Researcher: How does a binder grip a surface where greasy side chains sit among acids, bases and exposed backbone, much of it in loops? That is the problem posed by this site on a bacterial restriction endonuclease.

The target sequence, possibly a single domain, is MQLLNLKPNHKSVTAYYQSLGKFDQINIFNESAVKVAFQNLLETCGRQFDWSLVLEWTIKRPKLKPLRVDGAVVDAFKLTHGFWEAKDEHDDLGKEVRAKLELGYPKDNILFQSPKRAILYQNGRLVLDEDITKPENLVGTLKHFFEYLPRSICS

The starting minibinder is DDDIFDDDDYDELYALLRYLRRYIEALEEFGGSEDGRRLLRFYRRMYRYLYRIYREARRRRRRRRQ

Computed backbone of the complex, before any changes:
């Protein structure tokens, strides 16, 4: 099983927090700024798996309107391994997540993220709801997201 | 063994992964039954295993061609 090689003091993690601190200093804390910083972190982590982050991904649904997410992690054969949806600091992430799930957003491996909080759904279940201002929690969330492998129902 | 994983083995693995990707996508779209979800989980695990082998094989192939 491929593991994400990432520690709380890794340069990509510290660069992420430095970017957020810089945005805060110049009072630019909106969804776009949050997306750029986190996008860079996701791309760095994805390279370990030979996966790319494809922005503004469309999720097709039979007989329903397509859904759009901020990004999808995609491999060399274009299979998706996870989805990412970002929100800015001013949004209630819990409320936004509930609304998106009620609209039919996937629950297989989807990471909802704001500057201070991450909510992760896998296999139809809430797996993590963490304060990601703490580097340990951010790393743990990313490990669950990238290392996700659906469990066999064979028991 | 590393010594017997040649360019033909690489091409076969590539073709298998392309086939499995399409099958997984079909199950994601049309396999809403309990049996379909079971197959999806099984093939996703197999795909992830084979993809790791493919990535390593591709890395070795690039080294030989440089």
């Amino acid at each position: 099983m491929q593991l994400l090689n990432l520690k709380p003091n890794h340069k990509s993690v510290t660069a992420y927090y430095q970017s957020l601190g810089k945005f805060d200093q110049i009072n630019i804390f909106n969804e776009s700024a949050v997306k750029v910083a986190f996008q860079n972190l996701l791309e760095t982590c994805g390279r370990q798996f030979d996966w790319s982050l494809v922005l503004e991904w469309t999720i097709k649904r039979p007989k329903l309107k397509p859904l759009r997410v901020d990004g999808a992690v995609v491999d060399a054969f274009k299979l998706t391994h996870g989805f990412w949806e970002a929100k800015d600091e001013h949004d209630d992430l819990g409320k936004e997540v509930r609304a998106k799930l009620e609209l039919g957003y996937p629950k297989d491996n989807i990471l909802f993220q704001s500057p201070k909080r991450a909510i992760l759904y896998q296999n139809g279940r809430l797996v993590l709801d963490e304060d990601i201002t703490k580097p340990e929690n951010l790393v743990g969330t990313l490990k669950h997201f990238f290392e996700y492998l659906p469990r066999s129902i064979c028991s | 063994d590393d010594d017997i994983f040649d360019d033909d083995d690489y091409d076969e693995l590539y073709a298998l992964l392309r086939y499995l990707r399409r099958y997984i996508e079909a199950l994601e779209e049309f396999g809403g039954s309990e049996d379909g979800r079971r197959l999806l989980r099984f093939y996703r695990r197999m795909y992830r295993y084979l993809y790791r082998i493919y990535r390593e094989a591709r890395r070795r192939r690039r080294r030989r061609r440089q």

Modeller: Every structure and binding effect here is computed, not measured. The binder presents two helices to the site. Each trial alters the reference, meaning the best design so far.

Researcher: How would binding shift with p.Leu17Ala?

Modeller: It is predicted to weaken greatly. Leu17, in the binder's first helix, lies against the target's Phe77. Alanine still reaches that ring, but the binder shifts and its Ile24 leaves the target's Leu79. Leucine's bulk probably helps seat the helix.

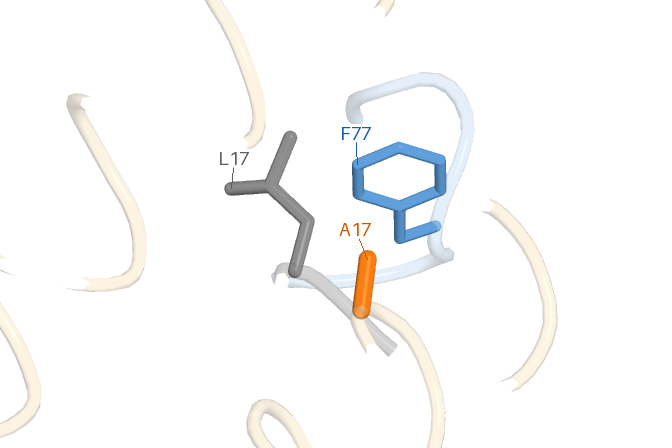
Binder change p.Leu17Ala beside target Phe77, with the old side chain gray, the new one orange and target residues blue. These views use one predicted model apiece and draw its polar contacts as dashes; some don't hold up in repeat predictions, and the text doesn't count them.

Researcher: Would you expect p.Glu29Lys to destabilise the complex?

Modeller: Yes, the predicted loss is large. Glu29, in the first helix, rests on the target's Pro62, whereas the lysine variant finds no reliable placement. A positive charge may be unwelcome near the target's Lys60 and Arg61.

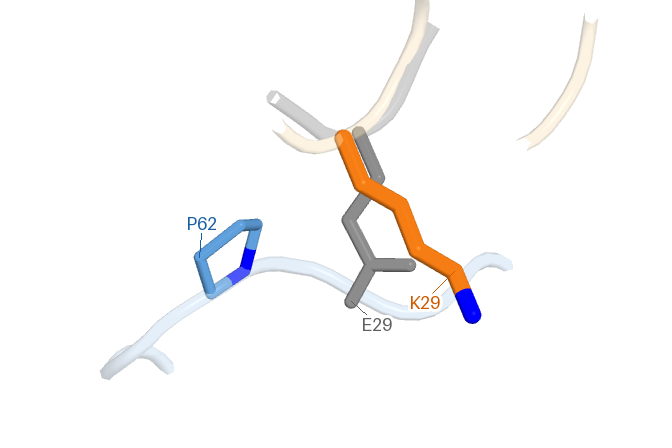
The p.Glu29Lys change beside target Pro62.

Researcher: After p.Arg18Ile, p.Arg48Val and p.Arg58His together, does the binder attach better?

Modeller: No, less well in the prediction. Ile18 preserves the contact with target Phe77. In the second helix, Val48 still meets target Leu149 but gives up Trp51 and a hydrogen bond to the Tyr148 backbone, while His58 loses the salt bridge to target Asp50. Shorter reach may matter, though no single change can be blamed.

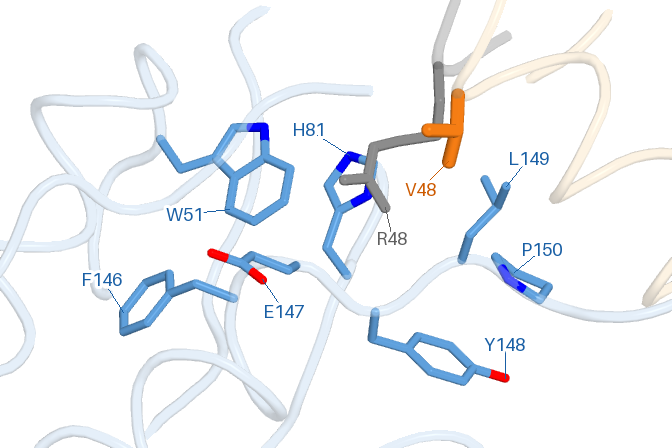
The p.Arg48Val change among target residues including Trp51, Tyr148 and Leu149.

Researcher: Would ordering p.Tyr14Leu with p.Glu25Asp and p.Arg55Leu give me a better binder?

Modeller: No, a much worse one is expected, with no dependable docking arrangement. In the reference, Tyr14 leans on target Phe77, Glu25 grazes target Lys78 and Leu79, and Arg55 hydrogen-bonds to target Gln2 and the backbone of Gln48 and Phe49. Their contributions cannot be separated here.

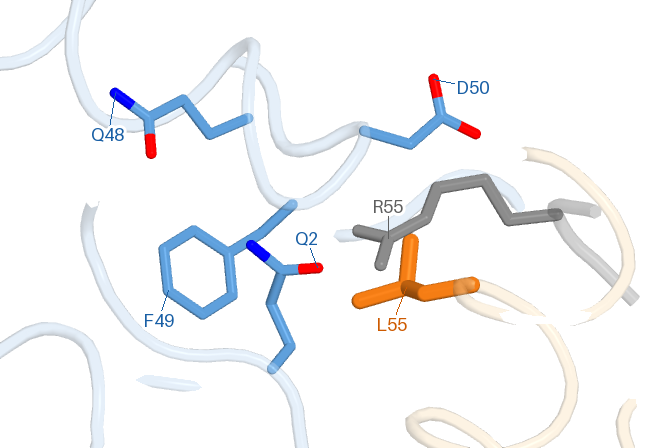
The p.Arg55Leu change near target Gln2, Gln48, Phe49 and Asp50.

Researcher: Is it true that p.Arg21Glu would impair recognition?

Modeller: True, and severely, according to the model. Arg21, in the first helix, lies along the target's Phe77, Lys78 and Leu79 and hydrogen-bonds to the Phe77 backbone. The variant has no convincing bound position. Perhaps an acid sits poorly against these greasy side chains and backbone oxygens.

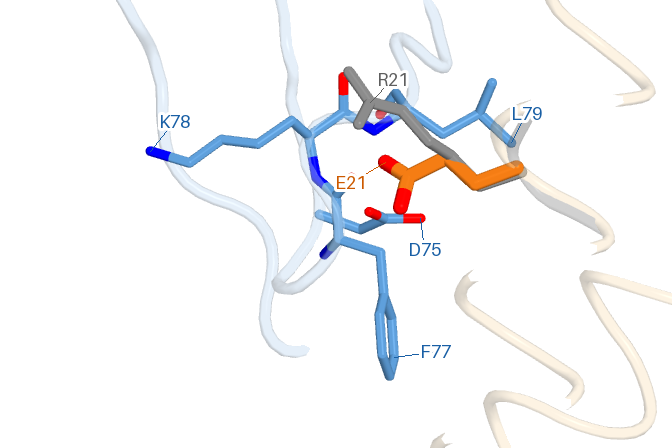
The p.Arg21Glu change near target Asp75, Phe77, Lys78 and Leu79.

Researcher: Tell me whether p.Tyr51His affects binding.

Modeller: It seems to: predicted binding weakens sharply. From the second helix, Tyr51 nestles among the target's Asp50, Trp51, Asp75, Ala76 and Phe77, hydrogen-bonding to Asp50 and to the backbone of Asp50 and Ala76. Histidine yields no trustworthy complex, probably because it cannot fill that space and reach the same partners.

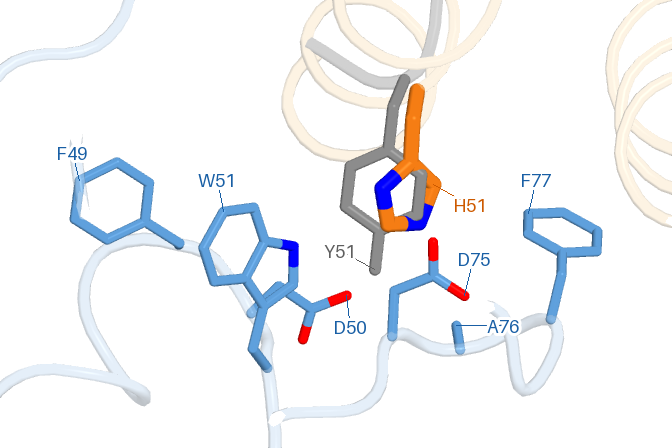
The p.Tyr51His change amid target Asp50, Trp51, Asp75, Ala76 and Phe77.

Researcher: What happens to binding with p.Arg55Val?

Modeller: It is predicted to strengthen, so this becomes the reference. Valine, in the second helix, drops arginine's hydrogen bonds and simply rests against target Asp50. The side chain of that aspartate also loses its bonds to binder Tyr51 and Arg58. These losses don't explain the gain, but they suggest Arg55's polar network is dispensable.

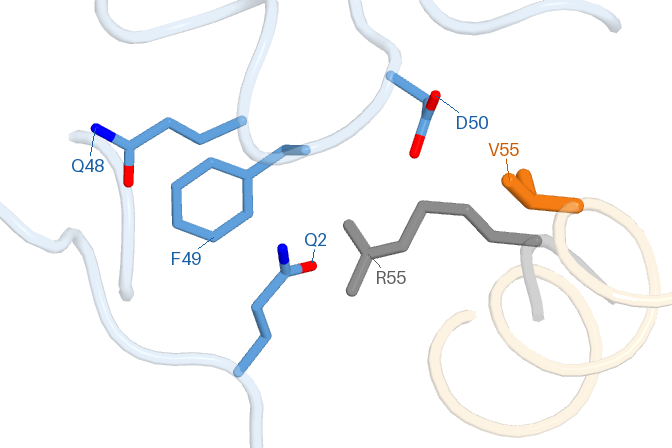
The p.Arg55Val change near target Gln2, Gln48, Phe49 and Asp50.

Researcher: Would p.Arg21Asn make the complex less stable?

Modeller: Yes, it is likely destabilised. Asparagine keeps the hydrogen bond to the target's Phe77 backbone and the contact with Leu79, and binder Tyr51 and Arg58 even regain their bonds to target Asp50. The contacts leave the decline unexplained.

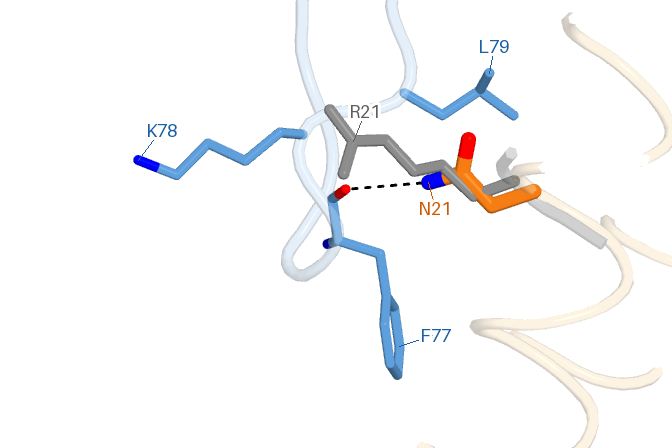
The p.Arg21Asn change beside target Phe77, Lys78 and Leu79.

Researcher: Does the binder hold on better after p.Tyr47Val?

Modeller: No, far less well in the model, which cannot place it with confidence. Tyr47, in the second helix, hydrogen-bonds to the target's Asp75 and lies against Leu79 and His81. Valine offers neither a hydroxyl nor a broad ring, and either could matter.

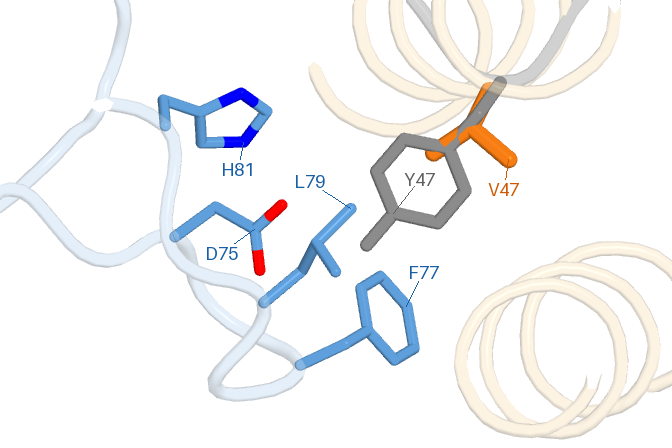
The p.Tyr47Val change near target Asp75, Phe77, Leu79 and His81.

Researcher: Would I get a better binder by ordering p.Tyr51Arg?

Modeller: No, the prediction is much worse, with no settled binding mode. Arginine might seem suited to the target's Asp50 and Asp75, but charge apparently cannot replace tyrosine's fit against Trp51 and Phe77 and its backbone hydrogen bonds.

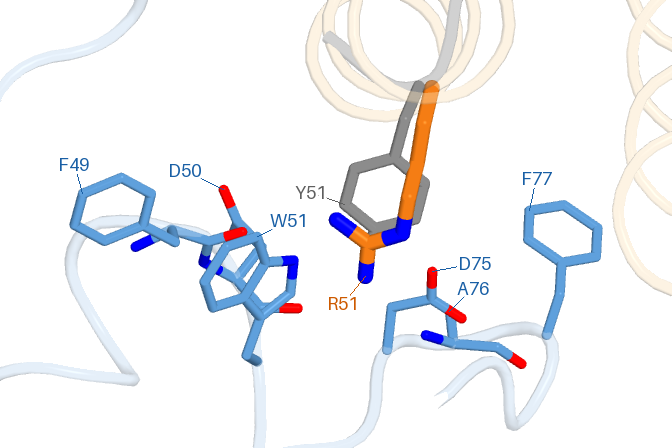
The p.Tyr51Arg change amid target Asp50, Trp51, Asp75 and Phe77.

Researcher: Suppose I say p.Tyr51Ser impairs recognition. True?

Modeller: True, computed recognition falls steeply, and no reliable complex emerges. Serine retains a hydroxyl but holds it close to the helix. Taken with histidine and arginine, this suggests the site needs both tyrosine's ring and the reach it gives the hydroxyl.

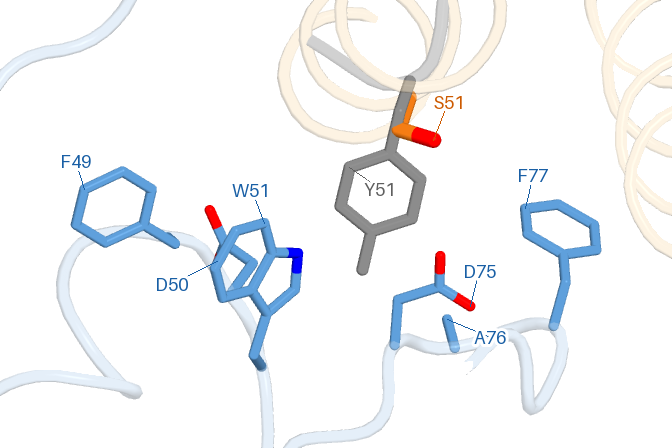
The p.Tyr51Ser change amid target Asp50, Trp51, Ala76 and Phe77.

Researcher: Do p.Arg21Thr, p.Arg41Tyr and p.Tyr47Lys together affect binding?

Modeller: They seem to: modelled binding weakens, and the binder docks differently. Thr21 keeps the bond to the target's Phe77 backbone but trades Leu79 for Lys78. Tyr41 loses arginine's hold on target Pro150, Arg151 and Ser152. Lys47 abandons target Asp75 and His81, retaining Leu79 and bonding to the Phe77 backbone. Any of these could contribute.

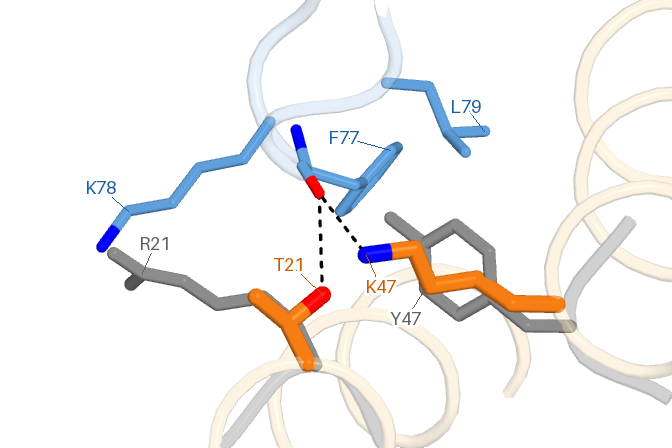
The p.Tyr47Lys and p.Arg21Thr changes near target Phe77, Lys78 and Leu79.

Researcher: How would binding respond to p.Arg52Pro?

Modeller: It would probably strengthen, and this design becomes the reference. Arg52, in the second helix, forms a salt bridge with target Asp50 and bonds to the Phe49 backbone. Proline makes no lasting contact, while binder Tyr51 and Arg58 recover their bonds to Asp50. Arg52 may compete for that acid, but the same bonds return with p.Arg21Asn without benefit, and proline usually strains a helix, so the cause is uncertain.

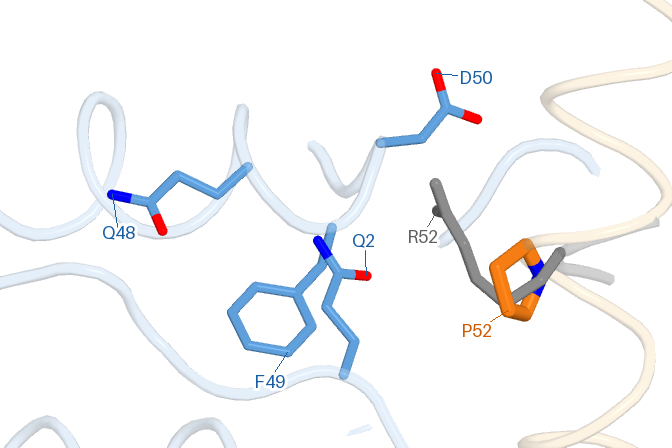
The p.Arg52Pro change near target Gln2, Gln48, Phe49 and Asp50.

Researcher: Should I expect p.Glu29Asp to destabilise the complex?

Modeller: No, predicted stability stays about the same, so the reference stands. The shorter acid only brushes target Pro62. Given the lysine result, avoiding positive charge here may matter more than preserving that contact.

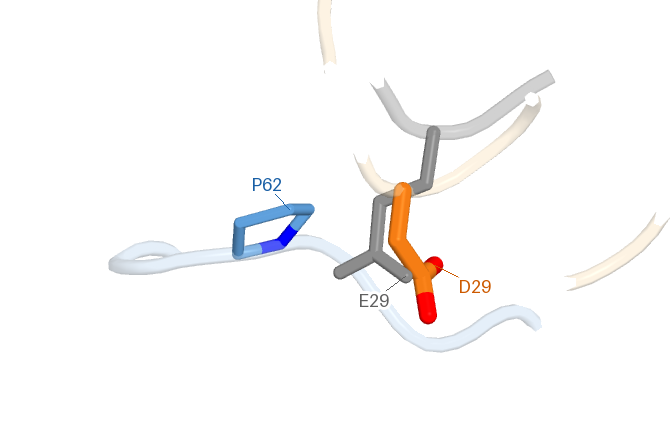
The p.Glu29Asp change beside target Pro62.

Researcher: Does the binder attach better with p.Ala57Leu?

Modeller: No, the model has it about as before, and the change is not kept. Neither side chain at this second-helix position engages the target consistently, so the added bulk presumably has nothing to grip.

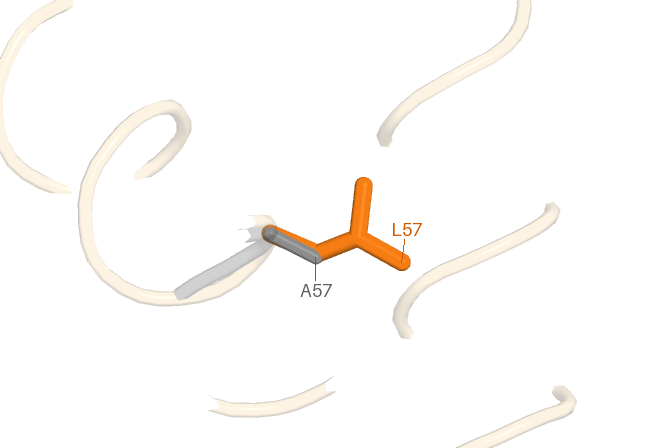
The p.Ala57Leu change, with no target residue close enough to be drawn.

Researcher: Would ordering p.Arg18Ala, p.Arg21Ala and p.Glu29Tyr together buy me a better binder?

Modeller: Yes, a better one is predicted, and all three enter the reference. Ala18 sits against target Phe77, which Arg18 by now only skims. Ala21 loses most contact, but binder Arg22 takes over the hydrogen bond to the Phe77 backbone. Tyr29 spreads across target Lys60, Arg61 and Pro62, where glutamate meets only the proline. Small side chains may let the helix settle, and a ring suits proline and long basic side chains, but the credit belongs to the set.

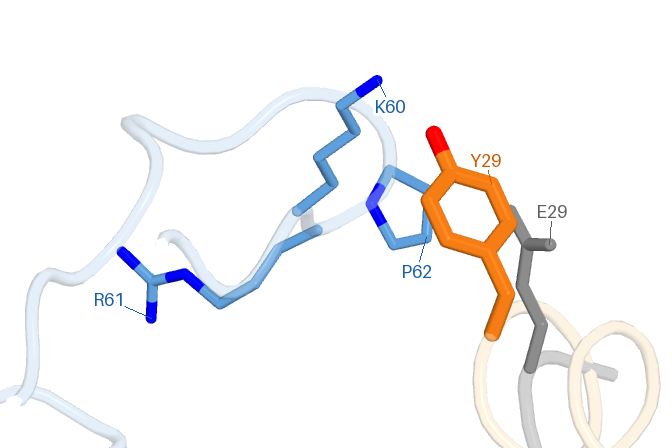
The p.Glu29Tyr change beside target Lys60, Arg61 and Pro62.

Researcher: True or false: combining p.Arg38Ala, p.Arg45Ile and p.Tyr47Gln would impair recognition?

Modeller: True, and the predicted damage is large. Position 38 has no stable target contact before or after. Ile45 loses arginine's contact with target Leu149, and Gln47 retains Leu79 but loses Asp75 and His81. The binder moves, and its Arg22 lets go of target Phe77. This trial alone cannot assign the blame.

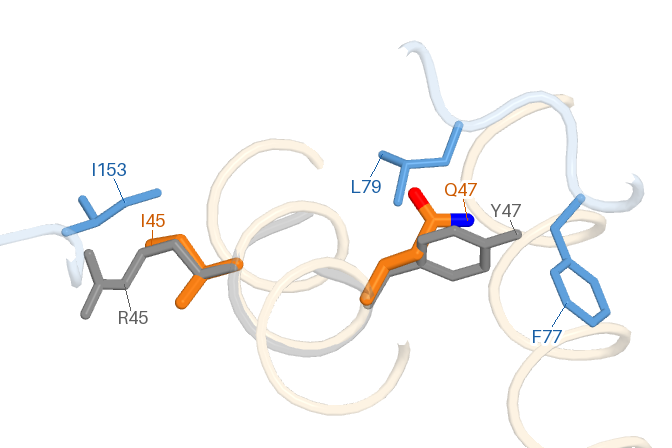
The p.Tyr47Gln and p.Arg45Ile changes with target Phe77, Leu79 and Ile153.

Researcher: Tell me whether p.Arg41Leu, p.Arg45Phe and p.Arg48Lys together affect binding.

Modeller: They don't appear to in the prediction, so the reference stays. Leu41 adds target Pro150 and Ser152 to its Arg151 contact, and Phe45 adds Met1 to Leu149. Lys48 keeps arginine's partners and also bonds to the target's Phe146 and Glu147 backbone. Meanwhile, binder Arg44 trades its salt bridge with target Asp108 for contacts with Leu79 and Thr80. More contacts need not mean a better design.

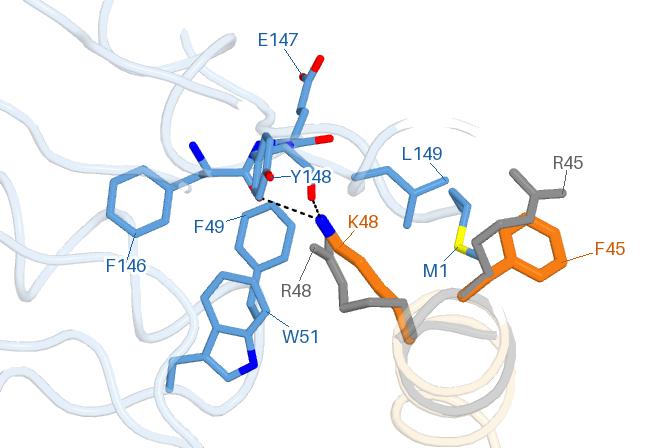
The p.Arg48Lys and p.Arg45Phe changes among target residues including Met1, Trp51, Tyr148 and Leu149.

Researcher: How would binding shift with p.Tyr47Gln alone?

Modeller: It would likely weaken greatly. Glutamine again retains only target Leu79, losing Asp75 and His81. The binder slides, separating its Arg22 from target Phe77 and its Ile24 from Leu79. This change alone is thus enough for a loss like that of the earlier trio, suggesting that tyrosine helps position both helices.

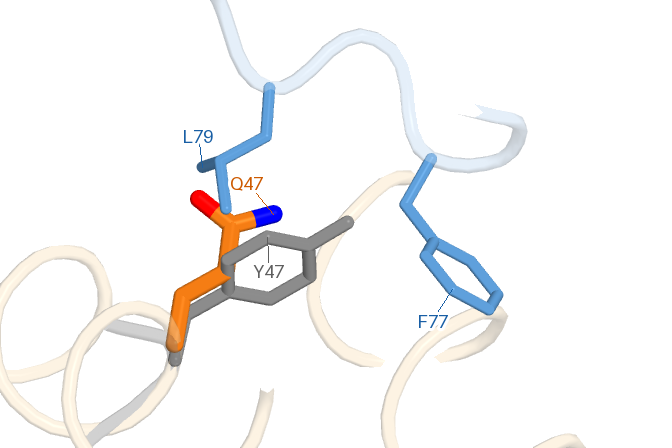
The p.Tyr47Gln change near target Phe77 and Leu79.

Researcher: Which design comes out best overall?

Modeller: The one carrying p.Arg18Ala, p.Arg21Ala, p.Glu29Tyr, p.Arg52Pro and p.Arg55Val. It is predicted to bind far better than the start, with a confidently modelled interface.

Its sequence is DDDIFDDDDYDELYALLAYLARYIEALEYFGGSEDGRRLLRFYRRMYRYLYPIYVEARRRRRRRRQ

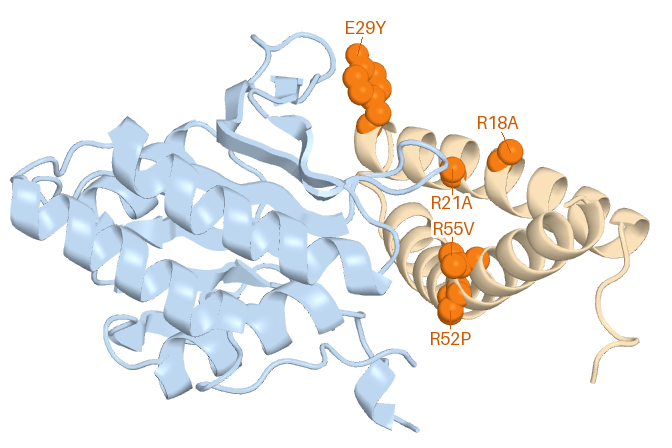
The whole final complex, with the target pale blue, the binder pale orange and side chains that differ from the start as orange spheres.

Researcher: So what does this target want from a binder?

Modeller: The predictions favor tyrosine at binder positions 47 and 51, combining ring contact with hydrogen bonds around the target's Asp50 and its stretch from Asp75 to His81. They favor surrounding target Phe77 with nonpolar surface, notably Leu17, alongside Tyr14 and Tyr54. Alanines at 18 and 21 with tyrosine at 29 do well as a set.

A long basic side chain at 48 appears to suit the target's Tyr148 backbone. Near target Asp50, the predictions prefer valine at 55 and proline at 52 to arginine, with Arg58 left to form the salt bridge. They argue against replacing Tyr47 or Tyr51, shrinking Leu17 to alanine, placing lysine at 29, or putting glutamate or asparagine at 21.